# Binder design against the ribonuclease P protein component from Bacteroidales

Target sequence: MDNEHRYFFKKEEKLTGEKRVESLFTEGKSFVAYPLRVVYIERSSQNPEAPKILISIPKKRIRSAIKRNRLKRLTREAYRLNKHILNEVSGGNFGSLEIAFVYVKDELTDFTAVEKGMRKALFEIKKNLESSRE

Starting binder sequence: QEFNEISEEDAEIVLKEALKKNKKEYKKMTKDKDFTLDKFIKYLIGYLKDLLGKKLAERMAEFISSNEKLFERELDKVMEEEDDEQ

This is the structural model for those sequences.
């Protein structure tokens, strides 16, 4: 069995665990980077890890499963292309970062709009992490 | 506190989109003899709580309260846009 698509790095980037997700939304820092609501928290970690993310396209906002899957793919791609922004944090490593991206628009949007929101989100997280390091 | 932040730019976008989404409800409410703008604002904050969660909706409520003239102008714009679709 050598299917790399099942190898653990996808699992390692995915935020899982009902209690962890609930804790993120309760205790995390939140802001808007339209069309995304962003919630994030820096956890203590003994090992540096890639951030763990959750992408949520609520049924209440987008009822079509096809459209939700499209938006999820667009949002994941926007993250993948821009997550390097978090590597630019000056002043040292951050701990284990957990981030939720929640779509807050009631209709589809294009990649350009999602990417603009994603970049704003990642720069805001970077800025806040850098502020805590002085 | 910094944990629940929305920029002025994003707050304006969120407000405009929320007004567009709730245009029909606004029109319905204005037909009530007991209508006040505060009743619509309360309704809109409820919509925003569902959209953003409680803490960010409270920031939006503060934004609306501090920017009443902006709120009224954006509401007027949304009502004008309805006429273009006749």
């Amino acid at each position: 069995m050598d299917n790399e698509h099942r190898y653990f790095f996808k699992k390692e980037e995915k935020l899982t665990g009902e209690k962890r997700v609930e804790s993120l939304f309760t205790e995390g820092k939140s802001f808007v980077a339209y069309p995304l609501r962003v919630v994030y928290i820096e956890r203590s970690s003994q090992n540096p890890e890639a951030p763990k993310i959750l992408i949520s396209i609520p049924k209440k906002r987008i009822r079509s499963a096809i459209k939700r899957n499209r938006l999820k793919r667009l949002t994941r791609e926007a993250y993948r292309l821009n997550k390097h922004i978090l590597n630019e944090v000056s002043g040292g490593n951050f701990g284990s970062l957990e981030i939720a991206f929640v779509y807050v628009k009631d209709e589809l949007t294009d990649f350009t709009a999602v990417e603009k929101g994603m970049r704003k989100a990642l720069f805001e997280i970077k800025k806040n992490l850098e502020s805590s390091r002085e | 506190q910094e944990f629940n932040e929305i920029s002025e730019e994003d707050a304006e976008i969120v407000l405009k989109e929320a007004l567009k989404k709730n245009k029909k409800e606004y029109k319905k409410m204005t037909k009530d003899k007991d209508f006040t703008l505060d009743k619509f604002i309360k309704y809109l904050i409820g919509y925003l709580k569902d959209l953003l969660g409680k803490k960010l909706a409270e920031r939006m409520a503060e934004f609306i309260s501090s920017n009443e003239k902006l709120f009224e102008r954006e509401l007027d714009k949304v009502m004008e846009e309805e006429d273009d679709e006749q």

All structures and binding effects described here, however plausible, are computed predictions and have not been measured.

## The helices facing target Y34 and D106

The first variant swaps S to G at position 7, E to Y at position 17 and K to I at position 21. Binder S7 hydrogen-bonds to target K120, E17 grazes target Y34 and K105, and K21 rests against target D106. Applied to the reference (the best design so far, here the starting one), these swaps are predicted to disfavor binding strongly. No reliable complex emerges. Losing the serine's hydrogen bond may contribute, but the three effects cannot be separated.

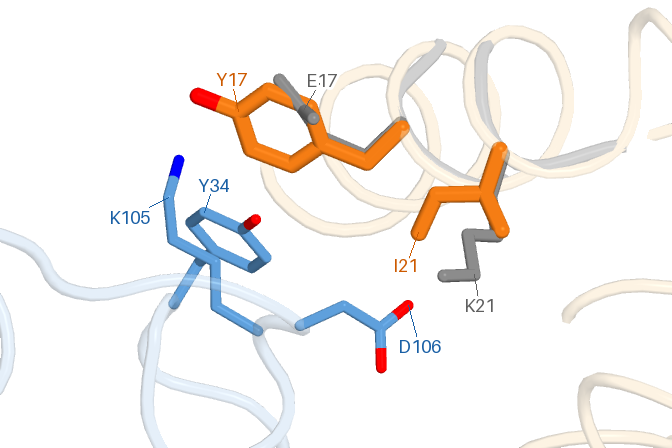
E to Y at 17 and K to I at 21, overlaid on the reference pose near target Y34, K105 and D106, with old side chains gray, new ones orange and target residues blue. The close-ups each come from a single predicted structure, whose polar contacts are dashed; the text follows the consensus of the predictions, so the two can differ.

The next variant swaps I to V at position 6, which lies against target V32, and E to D at position 17, which only skims target Y34 and K105. The pair boosts predicted affinity and becomes the reference. Binder V6 keeps the V32 contact, and D17 hydrogen-bonds to Y34. The shorter acid may hold its carboxylate better placed for the tyrosine, although neither swap is tested alone.

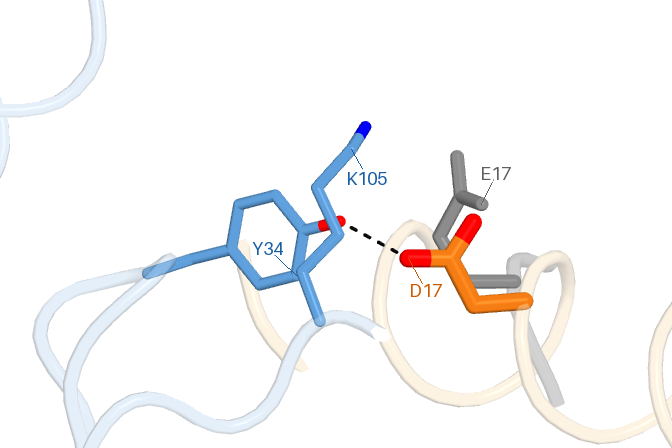
E to D at 17, with target Y34 and K105.

In helix 2, binder Y47 lightly touches target R61 and D106. Given Y to F at position 47, the variant is expected to fall short of the reference. The phenylalanine retains only a faint contact with R61. The missing hydroxyl, which hydrogen-bonds to D106 in the starting design, probably suits this charged patch better than a bare ring.

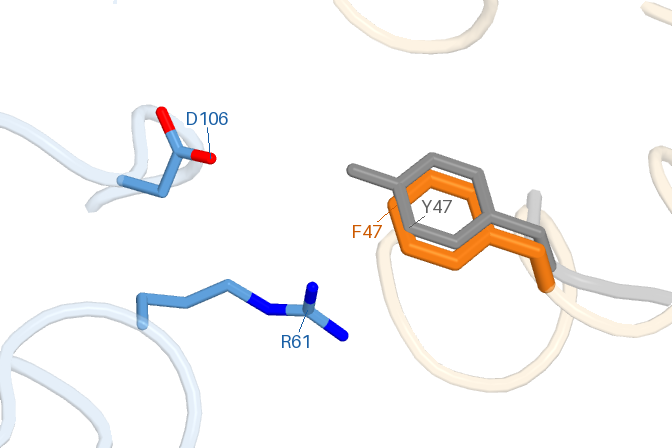
Y to F at 47, with target R61 and D106.

## The binder's N-terminal loop

Three loop swaps come together: E to K at position 2, F to Y at position 3 and V to A at position 6. Binder E2 has no lasting partner, F3 lies against target F31 and N128, and V6 covers target V32. The set is computed to disfavor binding heavily, and the binder cannot be placed with confidence. Alanine may cover V32 too thinly, though the other swaps could matter as much.

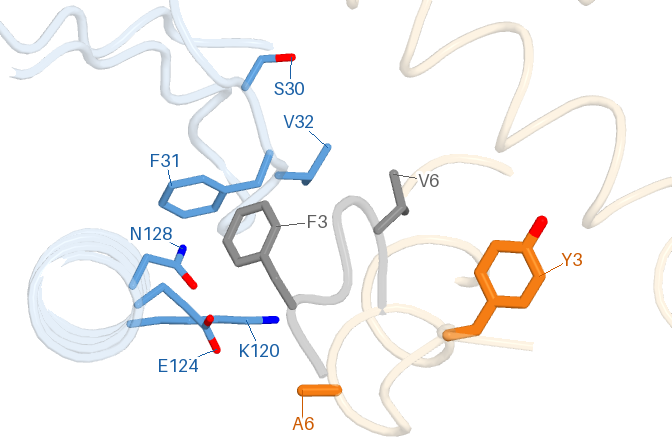
F to Y at 3 and V to A at 6, overlaid on the reference pose near target F31, V32 and N128.

The same contacts, with target F31, N128 and V32, are involved in swapping F to Q at position 3 and V to M at position 6. This combination compromises predicted affinity. Binder M6 still meets V32, whereas Q3 leaves F31 and only brushes target K29 and N128. The loss of aromatic packing is a plausible cause.

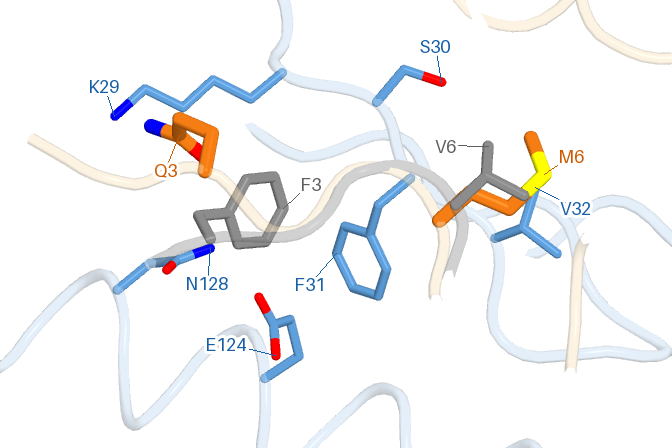
F to Q at 3 and V to M at 6, with target K29, F31, V32 and N128.

## Along helix 1

Binder I13 sits against the ring of target Y34. Given I to M at position 13, the variant is expected to surpass the reference, and it takes over that role. M13 keeps the contact, while binder D17 now also nestles against Y34 and forms a salt bridge with target K105. The flexible, unbranched methionine may let the helix settle more closely around the tyrosine.

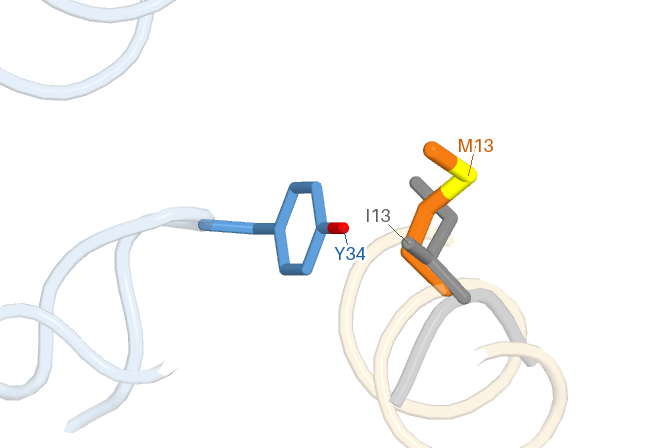
I to M at 13, with target Y34.

Another variant swaps E to I at position 9, K to D at position 20 and K to R at position 21. Binder E9 grazes target K116, K20 has no consistent contact, and K21 leans on target D106. Together the swaps are predicted to disfavor binding sharply. R21 forms a salt bridge with D106, but I9 and D20 find no stable partner and the binder shifts. The new charge pair apparently fails to offset the other changes.

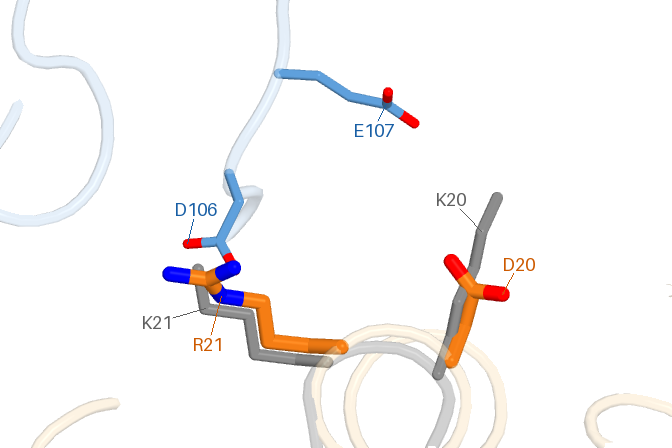
K to R at 21 and K to D at 20, with target D106 and E107.

## Helix 2 and the flanking contacts

Binder Y47 lies at the margin of target R61 and D106, and G53, in the loop after helix 2, just reaches target R37. Swapping Y to K at position 47 and G to H at position 53 severely compromises predicted affinity. The modelled complex is unreliable. Lysine could repel R61, and histidine could strain a turn suited to glycine.

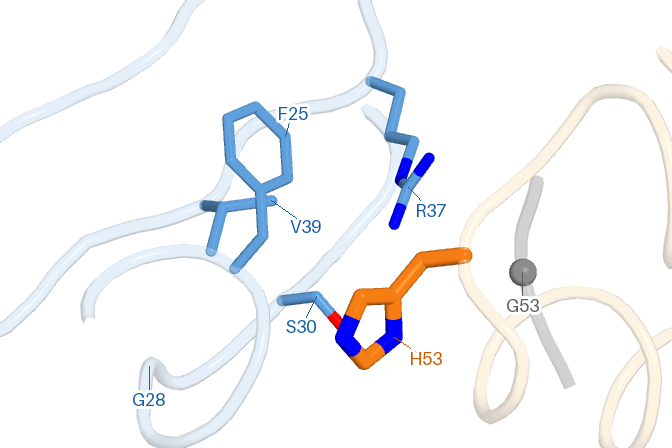
G to H at 53, overlaid on the reference pose near target F25, S30 and R37.

The following variant swaps D to E at position 17 and L to K at position 52. Binder D17 engages target Y34 and K105, and L52 makes a backbone hydrogen bond to target R37. The variant is expected to fall far short of the reference, and it yields no trustworthy placement. The longer acid may fit Y34 less well, while lysine brings positive charge close to R37.

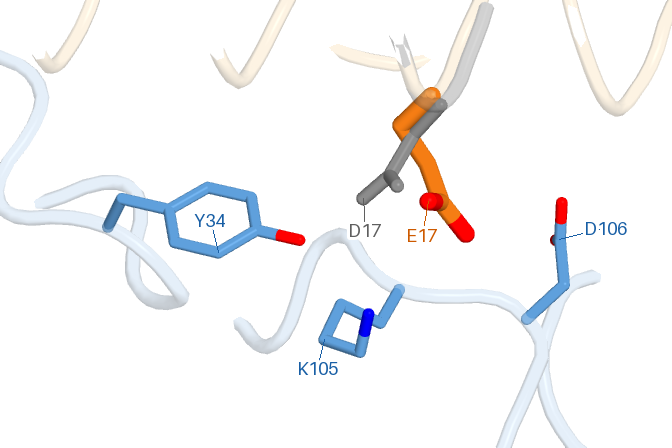
D to E at 17, overlaid on the reference pose near target Y34, K105 and D106.

A widely spread set swaps N to V at position 4, D to P at position 10 and L to A at position 56. Binder N4 hydrogen-bonds to target S30. D10 lies against target V32, Y34 and K120, forming a salt bridge with the last, and L56 covers target S30, F31 and R37. These swaps strongly disfavor binding in the prediction. The binder docks differently: V4 pairs with the backbone of target I53 and I55, P10 skims target V21, L54 and V102, and A56 meets target F25. Removing several anchors, with a proline entering helix 1, probably undoes the original fit.

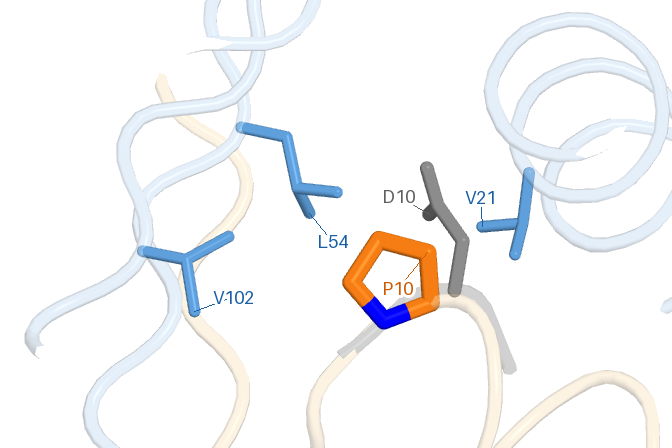
D to P at 10, with the earlier binder overlaid on the variant's pose, near target V21, L54 and V102.

Binder L51 rests against target R61 and V104. Swapping L to Q at position 51 compromises predicted affinity. Glutamine keeps both contacts and hydrogen-bonds to the V104 backbone. Binder Y47 gains a hydrogen bond to R61 and F3 reaches target E124, but D50 no longer lies against target K60. Despite the added bonds, the valine and the arginine's aliphatic stem seem to prefer a nonpolar neighbor.

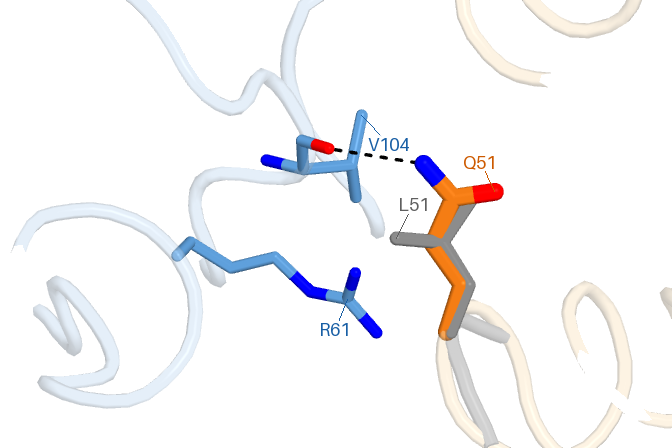
L to Q at 51, with target R61 and V104.

L to Q at position 51 then recurs with D to W at position 17 and K to A at position 20. Binder L51 contacts target R61 and V104, D17 holds target Y34 and K105, and K20 has no regular partner. The variant is expected to bind far more weakly than the reference, and no dependable complex forms. The drop exceeds that from glutamine alone, plausibly because tryptophan adds bulk and removes the acid's polar bonds.

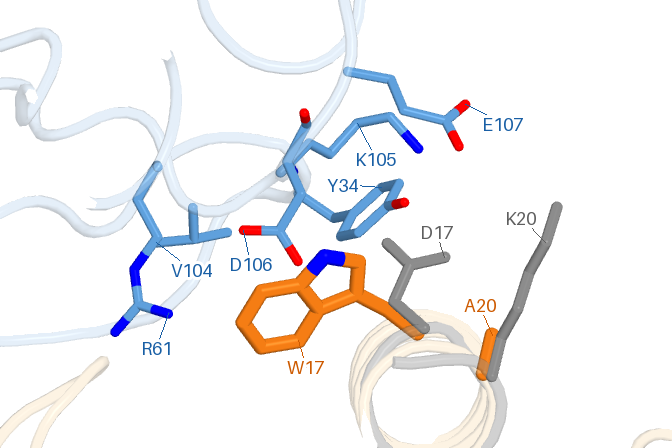
D to W at 17 and K to A at 20, overlaid on the reference pose near target Y34, K105 and D106.

Binder K21 adjoins target D106, and the L52 backbone bonds to target R37. Applied to the reference, K to R at position 21 and L to W at position 52 are predicted to disfavor binding greatly. The binder's position becomes uncertain. Tryptophan may crowd the surface around R37, but R21 also appears in an earlier large loss, so neither swap can be singled out.

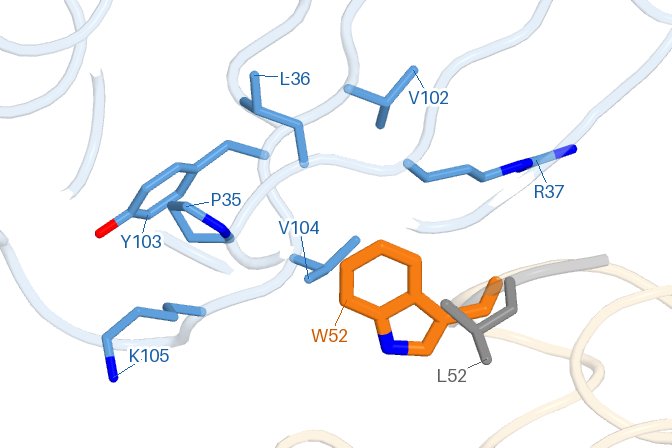
L to W at 52, overlaid on the reference pose near target R37, V102 and V104.

## Packing around target S30, V32 and V104

A further variant swaps N to Y at position 4, E to M at position 9 and L to I at position 51. Binder N4 hydrogen-bonds to target S30, E9 brushes target K116, and L51 meets target R61 and V104. The combination severely compromises predicted affinity. Y4 merely leans on S30, M9 has no settled partner, and I51 keeps the leucine's contacts. Binder F3 gains a backbone bond to S30, but E5 approaches the like-charged target E124 and D50 loses its packing against target K60. The rearranged N-terminal loop is a possible cause.

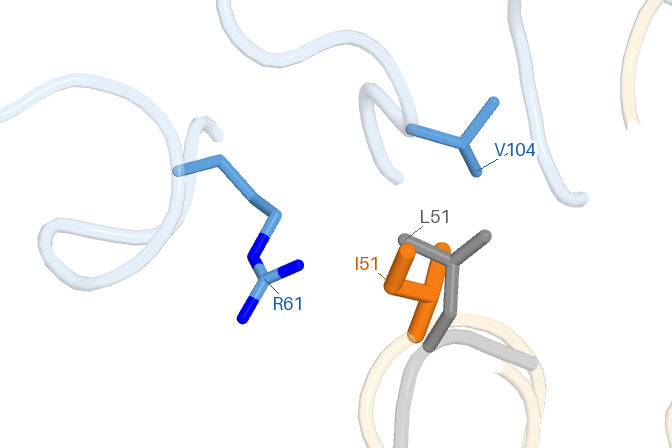
L to I at 51, with target R61 and V104.

Binder E9 is at the edge of target K116, while L56 in helix 3 spans target S30, F31 and R37. Given E to Y at position 9 and L to V at position 56, the variant is expected to trail the reference by a wide margin. Y9 makes no lasting contact, and V56 reaches only S30, which binder F3 now also touches. The D17 salt bridge to target K105 and the D50 packing against target K60 disappear. Valine may be too short, and removing the acid near K116 may add to the cost.

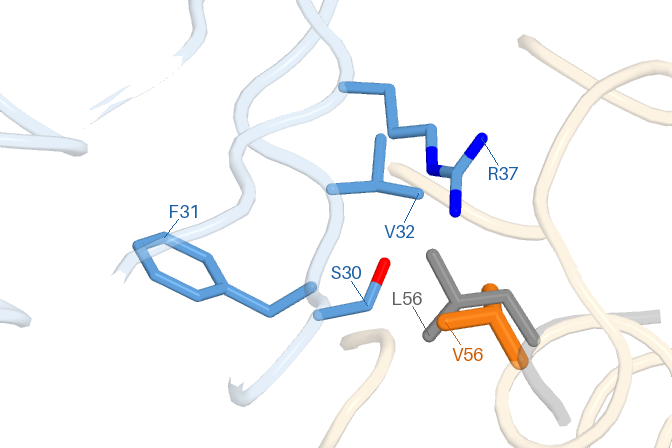
L to V at 56, with target S30, F31, V32 and R37.

Binder D10 sits against target V32 and Y34 and pairs with target K120, while V14 only skims V32 and Y34. Swapping D to F at position 10 and V to S at position 14 is computed to disfavor binding strongly. No convincing arrangement results. Phenylalanine cannot make the salt bridge, and serine offers little nonpolar surface, so both may contribute.

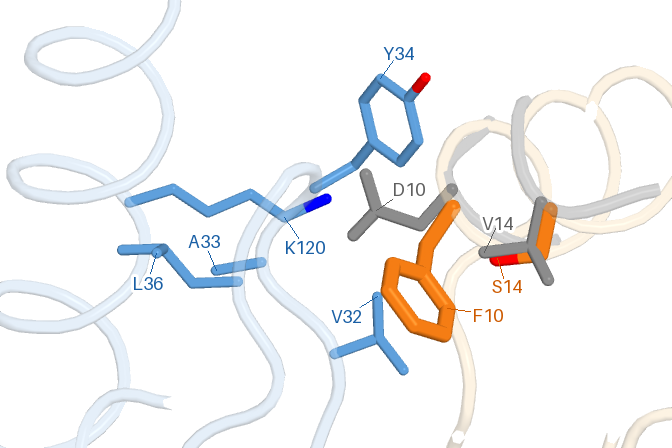
D to F at 10 and V to S at 14, overlaid on the reference pose near target V32, Y34 and K120.

Swapping L to A at position 51 shortens the side chain that lies against target R61 and V104. This compromises predicted affinity. Alanine makes only glancing contact with those residues and target R37, which suggests that the site needs bulk as well as nonpolar character.

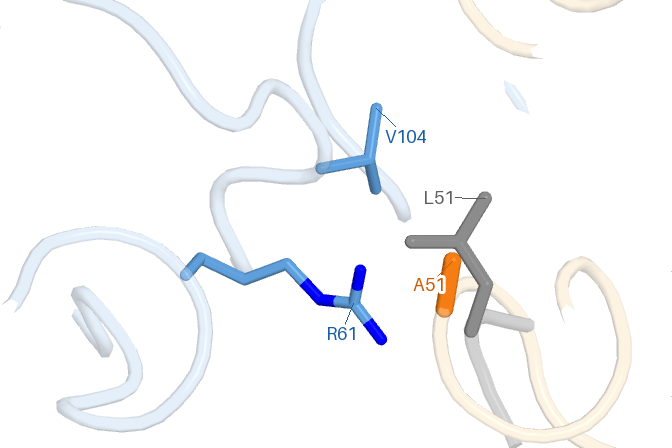
L to A at 51, with target R61 and V104.

Another set swaps V to L at position 14, K to A at position 21 and L to I at position 51. Binder V14 lightly touches target V32 and Y34, K21 rests on target D106, and L51 contacts target R61 and V104. The variant is expected to surpass the reference, and it replaces it. L14 fits against V32, Y34 and V104, A21 scarcely reaches D106, and I51 preserves its predecessor's contacts. Fuller packing at position 14 is the likeliest explanation, although no variant isolates it. The result also suggests that I51 was not the main cause of the earlier loss alongside Y4 and M9.

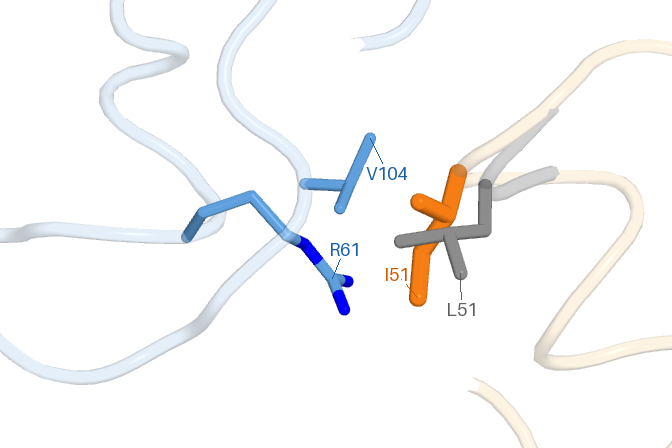
L to I at 51, with target R61 and V104.

## What the target asks of a binder

The best design overall carries V6, M13, L14, D17, A21 and I51. Its interface is modelled with confidence, and its predicted binding is far better than that of the starting design.

Final binder sequence: QEFNEVSEEDAEMLLKDALKANKKEYKKMTKDKDFTLDKFIKYLIGYLKDILGKKLAERMAEFISSNEKLFERELDKVMEEEDDEQ

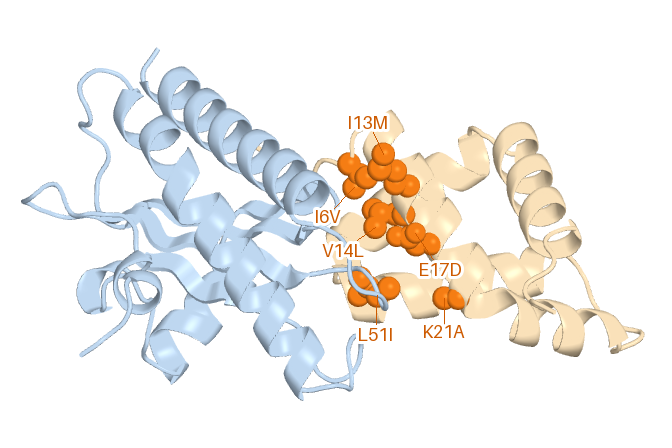
The final complex, with the target pale blue, the binder pale orange and side chains that differ from the start as orange spheres.

The predictions favor nonpolar coverage of target V32, Y34 and V104, supplied by valine at binder position 6, methionine at 13, leucine at 14 and leucine or isoleucine at 51. They also support keeping binder L56 against target S30 and F31, and F3 in the N-terminal loop.

Around this core, the favored design sets acids against basic target residues: binder E9 with K116, D10 with K120, D17 with K105, and D50 with K60 and R61. The short D17 also hydrogen-bonds to target Y34. Hydroxyl groups suit binder positions 7 and 47, which bond to target K120 and R61, and backbone bonds join binder E5 to target V32 and binder L52 to target R37. Binder position 21 appears not to need a charge.

The predictions argue most directly against removing the hydroxyl at binder position 47 or making position 51 small or polar. On the weaker evidence of combined swaps, they also discourage replacing the acids at 9, 10 and 17, shortening L56, and placing bulky or basic residues at 52 and 53. An added hydrogen bond or salt bridge is not enough when the surrounding fit suffers.